The target was Dnd system-associated protein 4, from Comamonadaceae.

Target sequence: MAFKMRSEVDEWFAKIHKVKDTPLPNKFDYYYLCLMFGLTKRKAASLSGGIEFIPYFIADYKPVQNLILGLLVVAEAEVQGIDLSNRAAIKKLLTLYLSPEASVALTPQGFDRMNDYANGGFNAIVASYPEAPWVAADFLQWYAREIKGVS

Starting binder sequence: RDDERDDERDDERDEFLEDLQSGSGKTIVEKLKNKYKKVKKKNSKRSRRAYMLLYLVEISLEKLR

This is the structural model for those sequences.
Amino acid sequence: MAFKMRSEVDEWFAKIHKVKDTPLPNKFDYYYLCLMFGLTKRKAASLSGGIEFIPYFIADYKPVQNLILGLLVVAEAEVQGIDLSNRAAIKKLLTLYLSPEASVALTPQGFDRMNDYANGGFNAIVASYPEAPWVAADFLQWYAREIKGVS
Amino acid sequence: RDDERDDERDDERDEFLEDLQSGSGKTIVEKLKNKYKKVKKKNSKRSRRAYMLLYLVEISLEKLR
């Protein structure tokens, strides 16, 4: 299995991805923005027909990889209404989505659910920022305020 | 300064993920927050890019109860 997203995501980010000295030099960079928006906002949307682009976390994400994996389980627990102190229920989610034996530590279900949150996150981004951005700094400033939830 | 821990073991055998799946000790939230503090300390002086990656994790963790 692999990380995947709709081609619309690539098109939407193109103007701030394909520029000199971009803060988003890899496809995984804007996938990450979509993913974290979805995980933080508890927004997942089923993704059918996306395009696989990479089957692993790129090297830059190694320091945060395990944190992202844990945050997937936390987001899913809250979406399902599972108390985060419920050790047995949390362990079941960990077993379903994470595989500590695999190099990326995700089961096939874990990959699929990551992609669902990235898709839900993209939908939520576009709902509040509908025009594809021209300037990365403007978008990232908006993104930082929005993910924090400060009005 | 490049004061990193040996990360070979993280690729082959991830002690944090094994501890997380054990279901023993601290809650998942506490384990994640403790892990974040260690990661932030190791990466606080690296790059604007590493800072951006860590910031989004921090925001997500701050929203947990």

All structures, and all gains, losses or ties in binding, were computed rather than measured.

## Round 1

The starting binder, the first reference, received Q21N and R49E. Its Gln21 had hydrogen-bonded to the backbone of target Leu94 and Leu98, and Arg49 had formed salt bridges with target Asp29 and Asp60. With these substitutions, predicted affinity fell sharply. No reliable pose emerged. Glutamate was probably repelled by the aspartates, though the shorter asparagine may also have contributed.

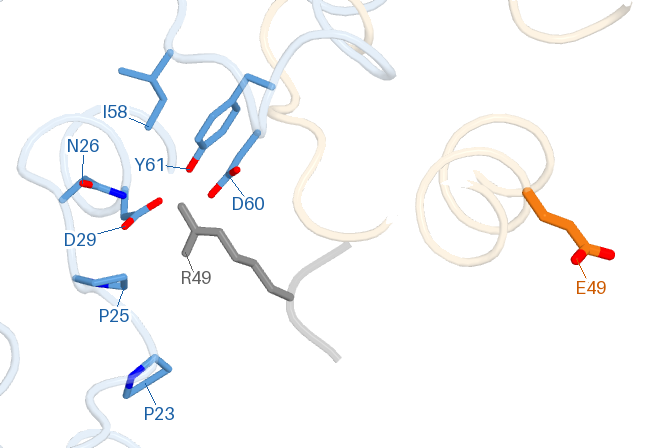
R49E overlaid on the earlier pose near target Asp29 and Asp60, with the old side chain gray, the new one orange and target residues blue. Each close-up shows one of several predicted models, with close polar atoms joined by dashes; the text follows the consensus of the predictions, so the two can differ.

## Round 2

D14Y and K63E replaced an aspartate hydrogen-bonded to target Asn66 and a lysine touching target Thr40 and the Lys148 backbone. Against the reference, the computed outcome was strongly negative for binding. The binder could not be placed reliably, and losing either polar contact might have been responsible.

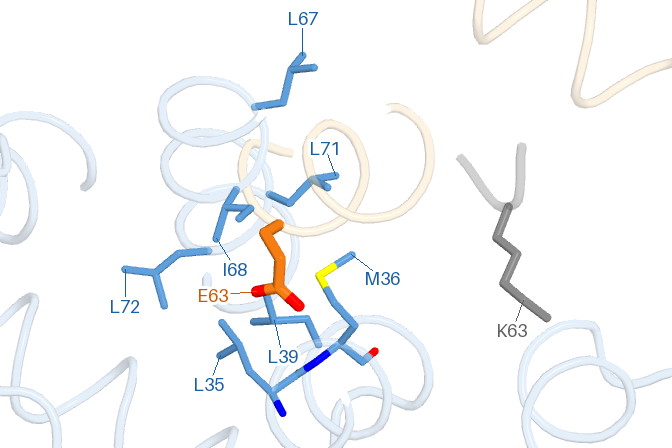
K63E overlaid on the earlier pose, with target Met36, Leu39 and Leu71.

## Round 3

K26Y, Y36F, R49Q and L56P came together. The old residues had, respectively, grazed target Arg87, rested on Leu67, paired with Asp29 and Asp60, and nestled among Tyr32, Met36, Tyr143 and Ile147. Predicted affinity was severely compromised, and the pose was uncertain. Suspects included the lost charge at binder position 49 and a helix-straining proline at 56.

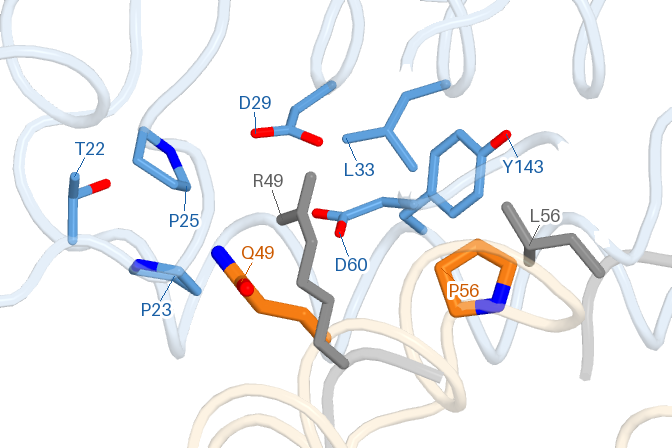
R49Q and L56P with target Asp29, Leu33, Asp60 and Tyr143.

## Round 4

R49A and L53F altered the salt-bridging arginine and a leucine lying against target Tyr32 and Tyr61. Once they were in the binder, modelled affinity dropped steeply. No dependable pose remained. Alanine could not pair with the target's aspartates, and phenylalanine may have crowded its tyrosines.

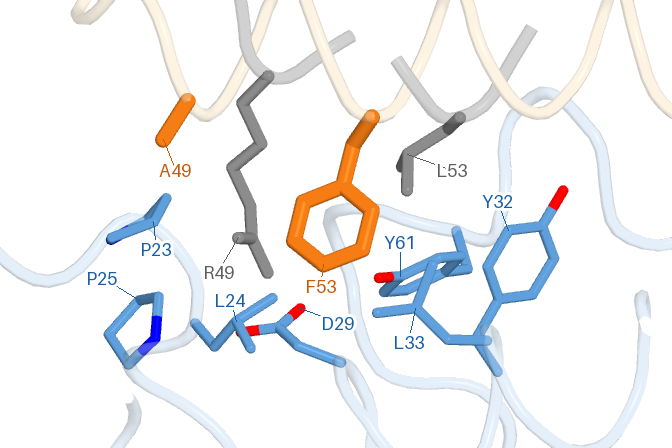
L53F and R49A with target Asp29, Tyr32 and Tyr61.

## Round 5

D14S, L20Y, L53D and I59W changed residues contacting, in order, target Asn66, Leu94, the Tyr32/Tyr61 pair and the Ile147/Lys148 pair. The computed result was far below the reference, with no trustworthy pose. Aspartate plausibly suited the aromatic patch poorly, but no substitution was isolated.

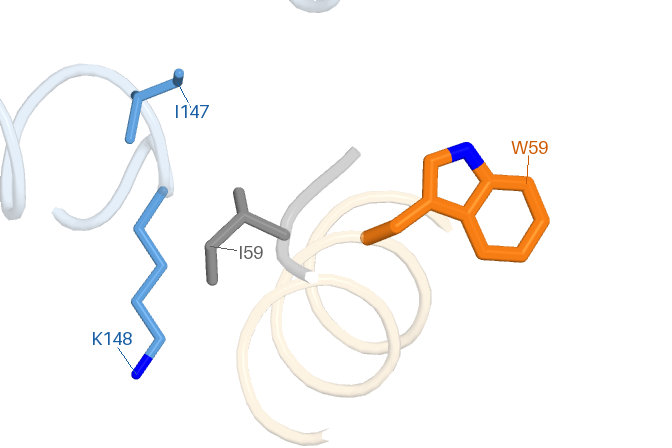
I59W overlaid on the earlier pose beside target Ile147 and Lys148.

## Round 6

This round combined G25L, I28L, L53P and L64F. Binder Gly25 had made a backbone hydrogen bond to target Arg87; Ile28 had touched target Val73, Val74 and Ile90; Leu53, the tyrosines; and Leu64, Val74. Predicted affinity was badly impaired. Without a credible pose the cause stayed unclear, although replacing a loop glycine can restrict a turn.

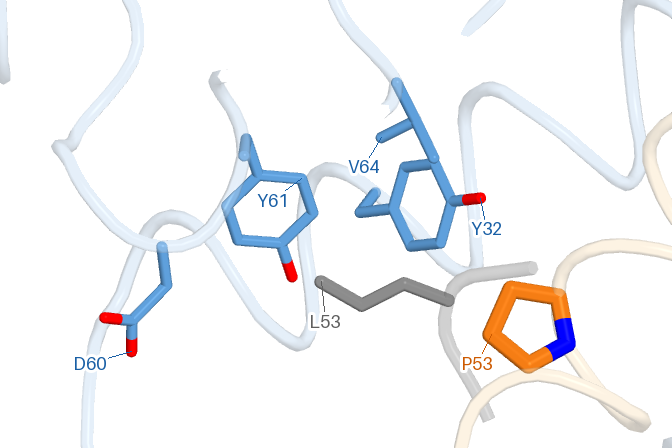
L53P overlaid on the earlier pose, with target Tyr32, Tyr61 and Val64.

## Round 7

N43Y and V57S replaced an asparagine skimming target Pro63 and a valine seated against target Val64 and Leu67. With them, expected affinity fell a long way. The new tyrosine leaned on Pro63, but the serine only brushed its neighbors, and binder Lys63 traded target Lys148 for Val150. A small polar group probably served this hydrophobic patch poorly.

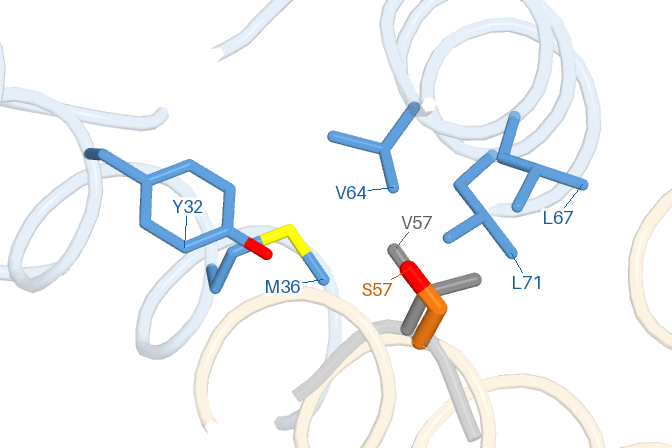
V57S with target Tyr32, Met36, Val64 and Leu67.

## Round 8

D14E and Y55W enlarged the binder's partner for target Asn66 and a tyrosine that just reached target Ala144 and Lys148. Compared with the reference, the computed effect on binding was strongly negative. The placement was unreliable, and the modest original contacts did not explain so large a loss.

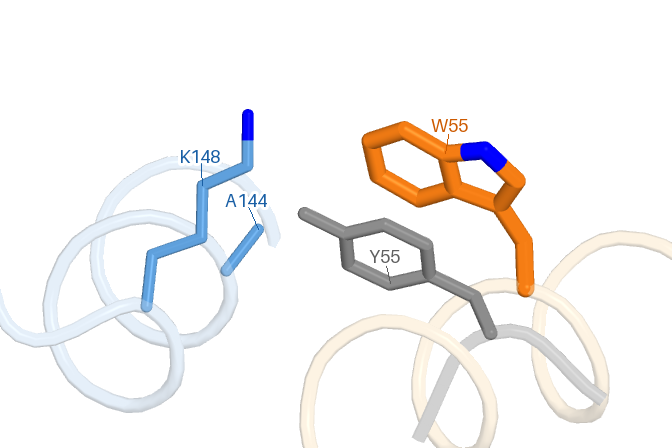
Y55W beside target Ala144 and Lys148.

## Round 9

V29F and L32V changed a valine touching target Leu84 and a leucine lying on target Leu67 and Gly70. Predicted affinity was heavily compromised. The phenylalanine found no lasting partner and the new valine scarcely reached Leu67, suggesting that the second helix had lost its close fit.

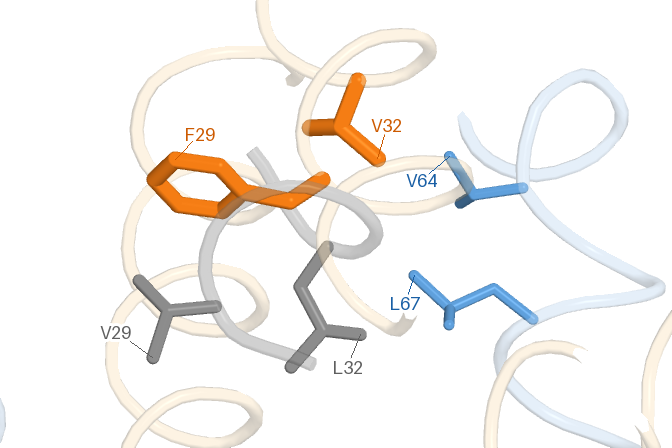
L32V and V29F with target Val64 and Leu67, the old binder overlaid on the new pose.

## Round 10

The substitutions were Q21F, K35E, S44G and L56I. Binder Gln21 had lain by target Leu94, Leu98 and Pro100, Lys35 on target Leu67, and Leu56 in the target's Tyr32/Met36 pocket; Ser44 had no regular partner. With these in the binder, predicted affinity rose, and the variant became the reference.

Binder Phe21 covered target Leu94, Thr95, Leu98 and Pro100, and its backbone hydrogen-bonded to Lys91. Binder Glu35 kept target Leu67, Gly44 stayed clear, and Ile56 held the pocket but lost target Ile147. Burying the ring on a largely nonpolar patch was a likely benefit, though it was not tested alone.

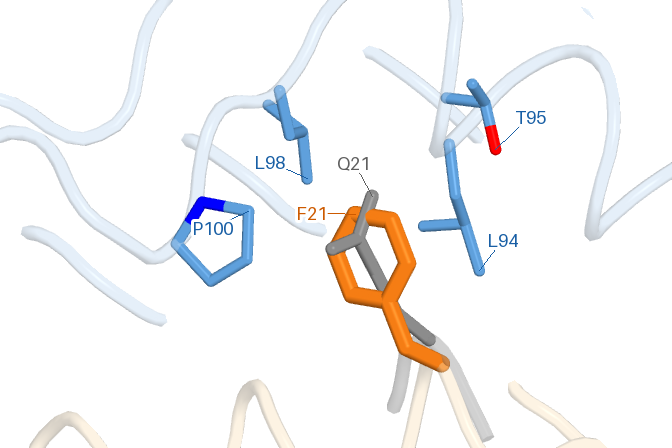
Q21F with target Leu94, Thr95, Leu98 and Pro100.

## Round 11

K26Y, R49L, L61I and L64N followed. Binder Lys26 and Leu61 had lightly touched target Arg87 and Leu71, Arg49 had engaged the aspartates and Pro23 backbone, and Leu64 had met target Val74. The computed outcome was much worse than the reference. Binder Leu49 touched target Leu24 and Asp29 without salt bridges, and Ile56 lost target Tyr32. These losses probably outweighed a hydrogen bond from the new asparagine to target Arg42.

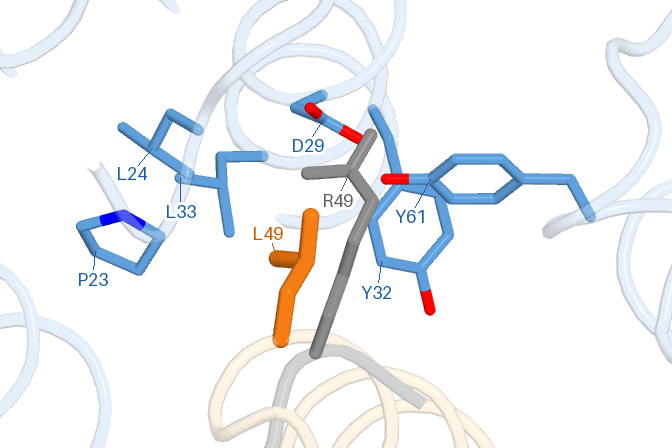
R49L with target Leu24, Asp29 and Tyr32, the old binder overlaid on the new pose.

## Round 12

F21W, S24D, L53F and L64W changed residues that had, respectively, covered the target's Leu94 patch, grazed Arg87, met Tyr32 and Tyr61, and touched Val74. Predicted affinity was greatly reduced. Yet binder Trp21 hydrogen-bonded to target Thr95, Trp64 did so to Glu78, and Phe53 retained the tyrosines. Binder Val29 shifted from target Leu84 to Val74, hinting that bulk disturbed the fit, but the contacts did not explain the drop.

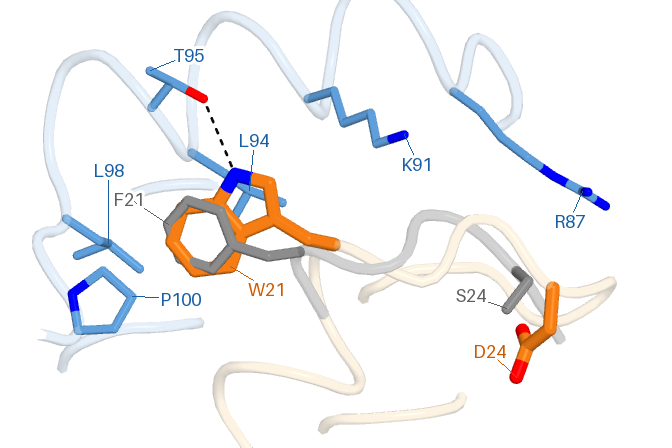
F21W and S24D with target Arg87, Leu94, Thr95 and Pro100.

## Round 13

S24D, M52L, L53P and S60T replaced residues near, in order, target Arg87, Leu140, the tyrosines, and Thr40 and Leu71. With them, modelled affinity roughly held, and the reference stayed. Binder Pro53 preserved the tyrosine contacts, Leu52 only skimmed Leu140, and Thr60 exchanged a hydrogen bond to target Thr40 for contact with Met36. Gains and losses may have cancelled, and proline alone seemed unlikely to explain round 6.

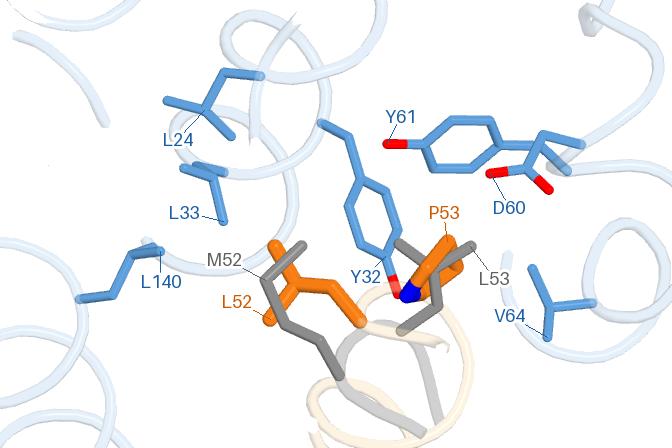
L53P and M52L with target Tyr32, Tyr61 and Leu140.

## Round 14

R49K and L64I altered the arginine paired with target Asp29 and Asp60 and the leucine on target Val74. Against the reference, the computed outcome was positive for binding, and both were carried forward. Binder Lys49 kept the salt bridges and reached target Tyr61, while Ile64 retained Val74. Binder Leu32, Leu53 and Arg65 gained contacts with target Leu71, Val64 and Glu78, respectively. Preserved chemistry with slightly different shapes may have allowed closer seating.

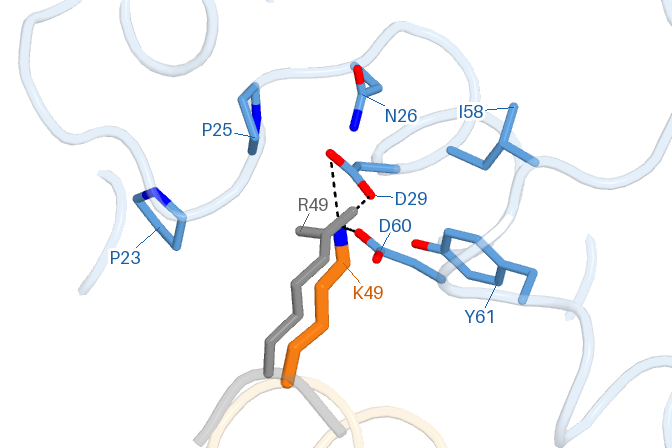
R49K with target Asp29, Asp60 and Tyr61.

## Round 15

Next came R13L, I28F, Y36I and K49H. Binder Arg13 had hydrogen-bonded to the target's Ser103 backbone, Ile28 had sat by target Val73, Val74 and Ile90, Tyr36 on target Leu67, and Lys49 between the aspartates. Predicted affinity was essentially unaltered, so the reference stood.

Binder Leu13 met target Ala105, Phe28 added target Gly70 and Leu84, and His49 hydrogen-bonded to target Asp29. Binder Ile36 kept target Leu67, but Leu32 and Val39 lost it. Wider packing and a new salt bridge from binder Asp10 to target Lys62 may have offset the lysine's loss.

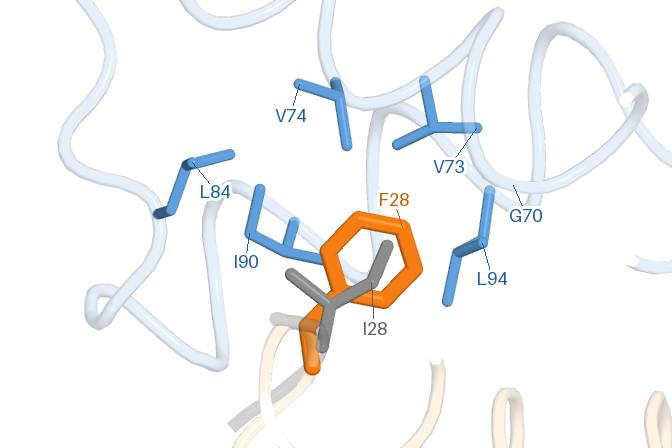
I28F with target Gly70, Val73, Val74, Leu84 and Ile90.

## Round 16

L20F and L61W enlarged leucines resting on target Leu94 and Leu71. With these substitutions, predicted affinity plunged, and no convincing pose was found. One or both rings may have been too large for their sites.

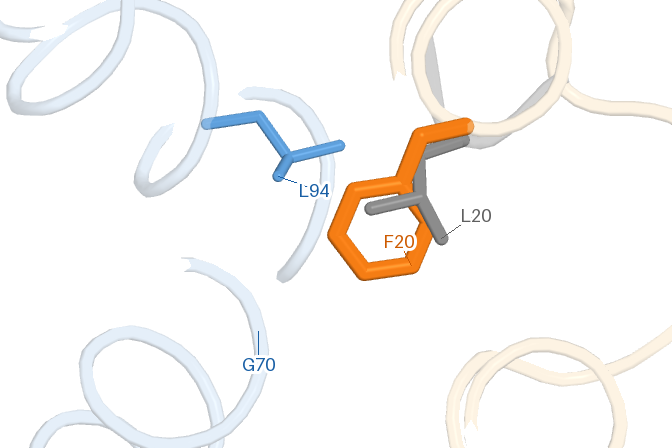
L20F with target Gly70 and Leu94.

## The resulting design

The best design came from round 14 and carried Q21F, K35E, S44G, L56I, R49K and L64I. It was predicted to bind better than the start, with a confidently modelled interface.

Final sequence: RDDERDDERDDERDEFLEDLFSGSGKTIVEKLKNEYKKVKKKNGKRSRKAYMLLYIVEISLEKIR

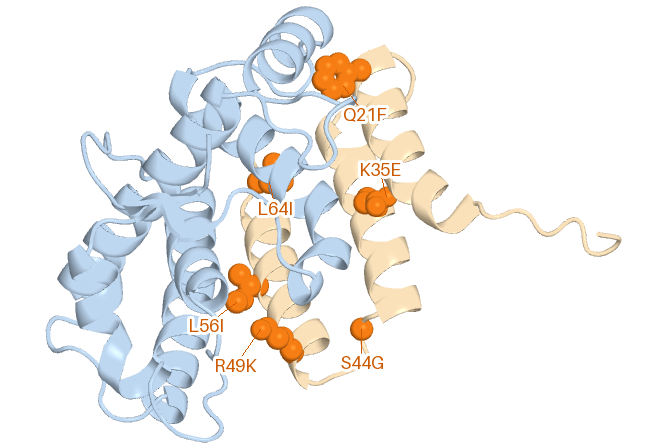
The final complex, with the target pale blue, the binder pale orange and side chains differing from the start as orange spheres.

## What the target wanted

The predictions favored a broad hydrophobic face with a charged anchor, though combined substitutions left individual credit uncertain. Binder position 49 did best with lysine facing target Asp29 and Asp60. Arginine and histidine also served, whereas every variant with glutamate, glutamine, alanine or leucine there fared poorly.

Phenylalanine at binder position 21 suited the target's Leu94–Pro100 patch. Aliphatic side chains were favored at binder positions 20, 29, 32, 53, 56, 57, 61 and 64, covering target Tyr32, Met36, Val64, Leu67, Leu71, Val74, Leu84 and Leu94. Proline at 53 and phenylalanine at 28 could be tolerated.

The predictions argued against shrinking binder Leu32 or Val57, placing polar residues on this hydrophobic face, or adding aromatic bulk at 20, 29, 53, 61 or 64.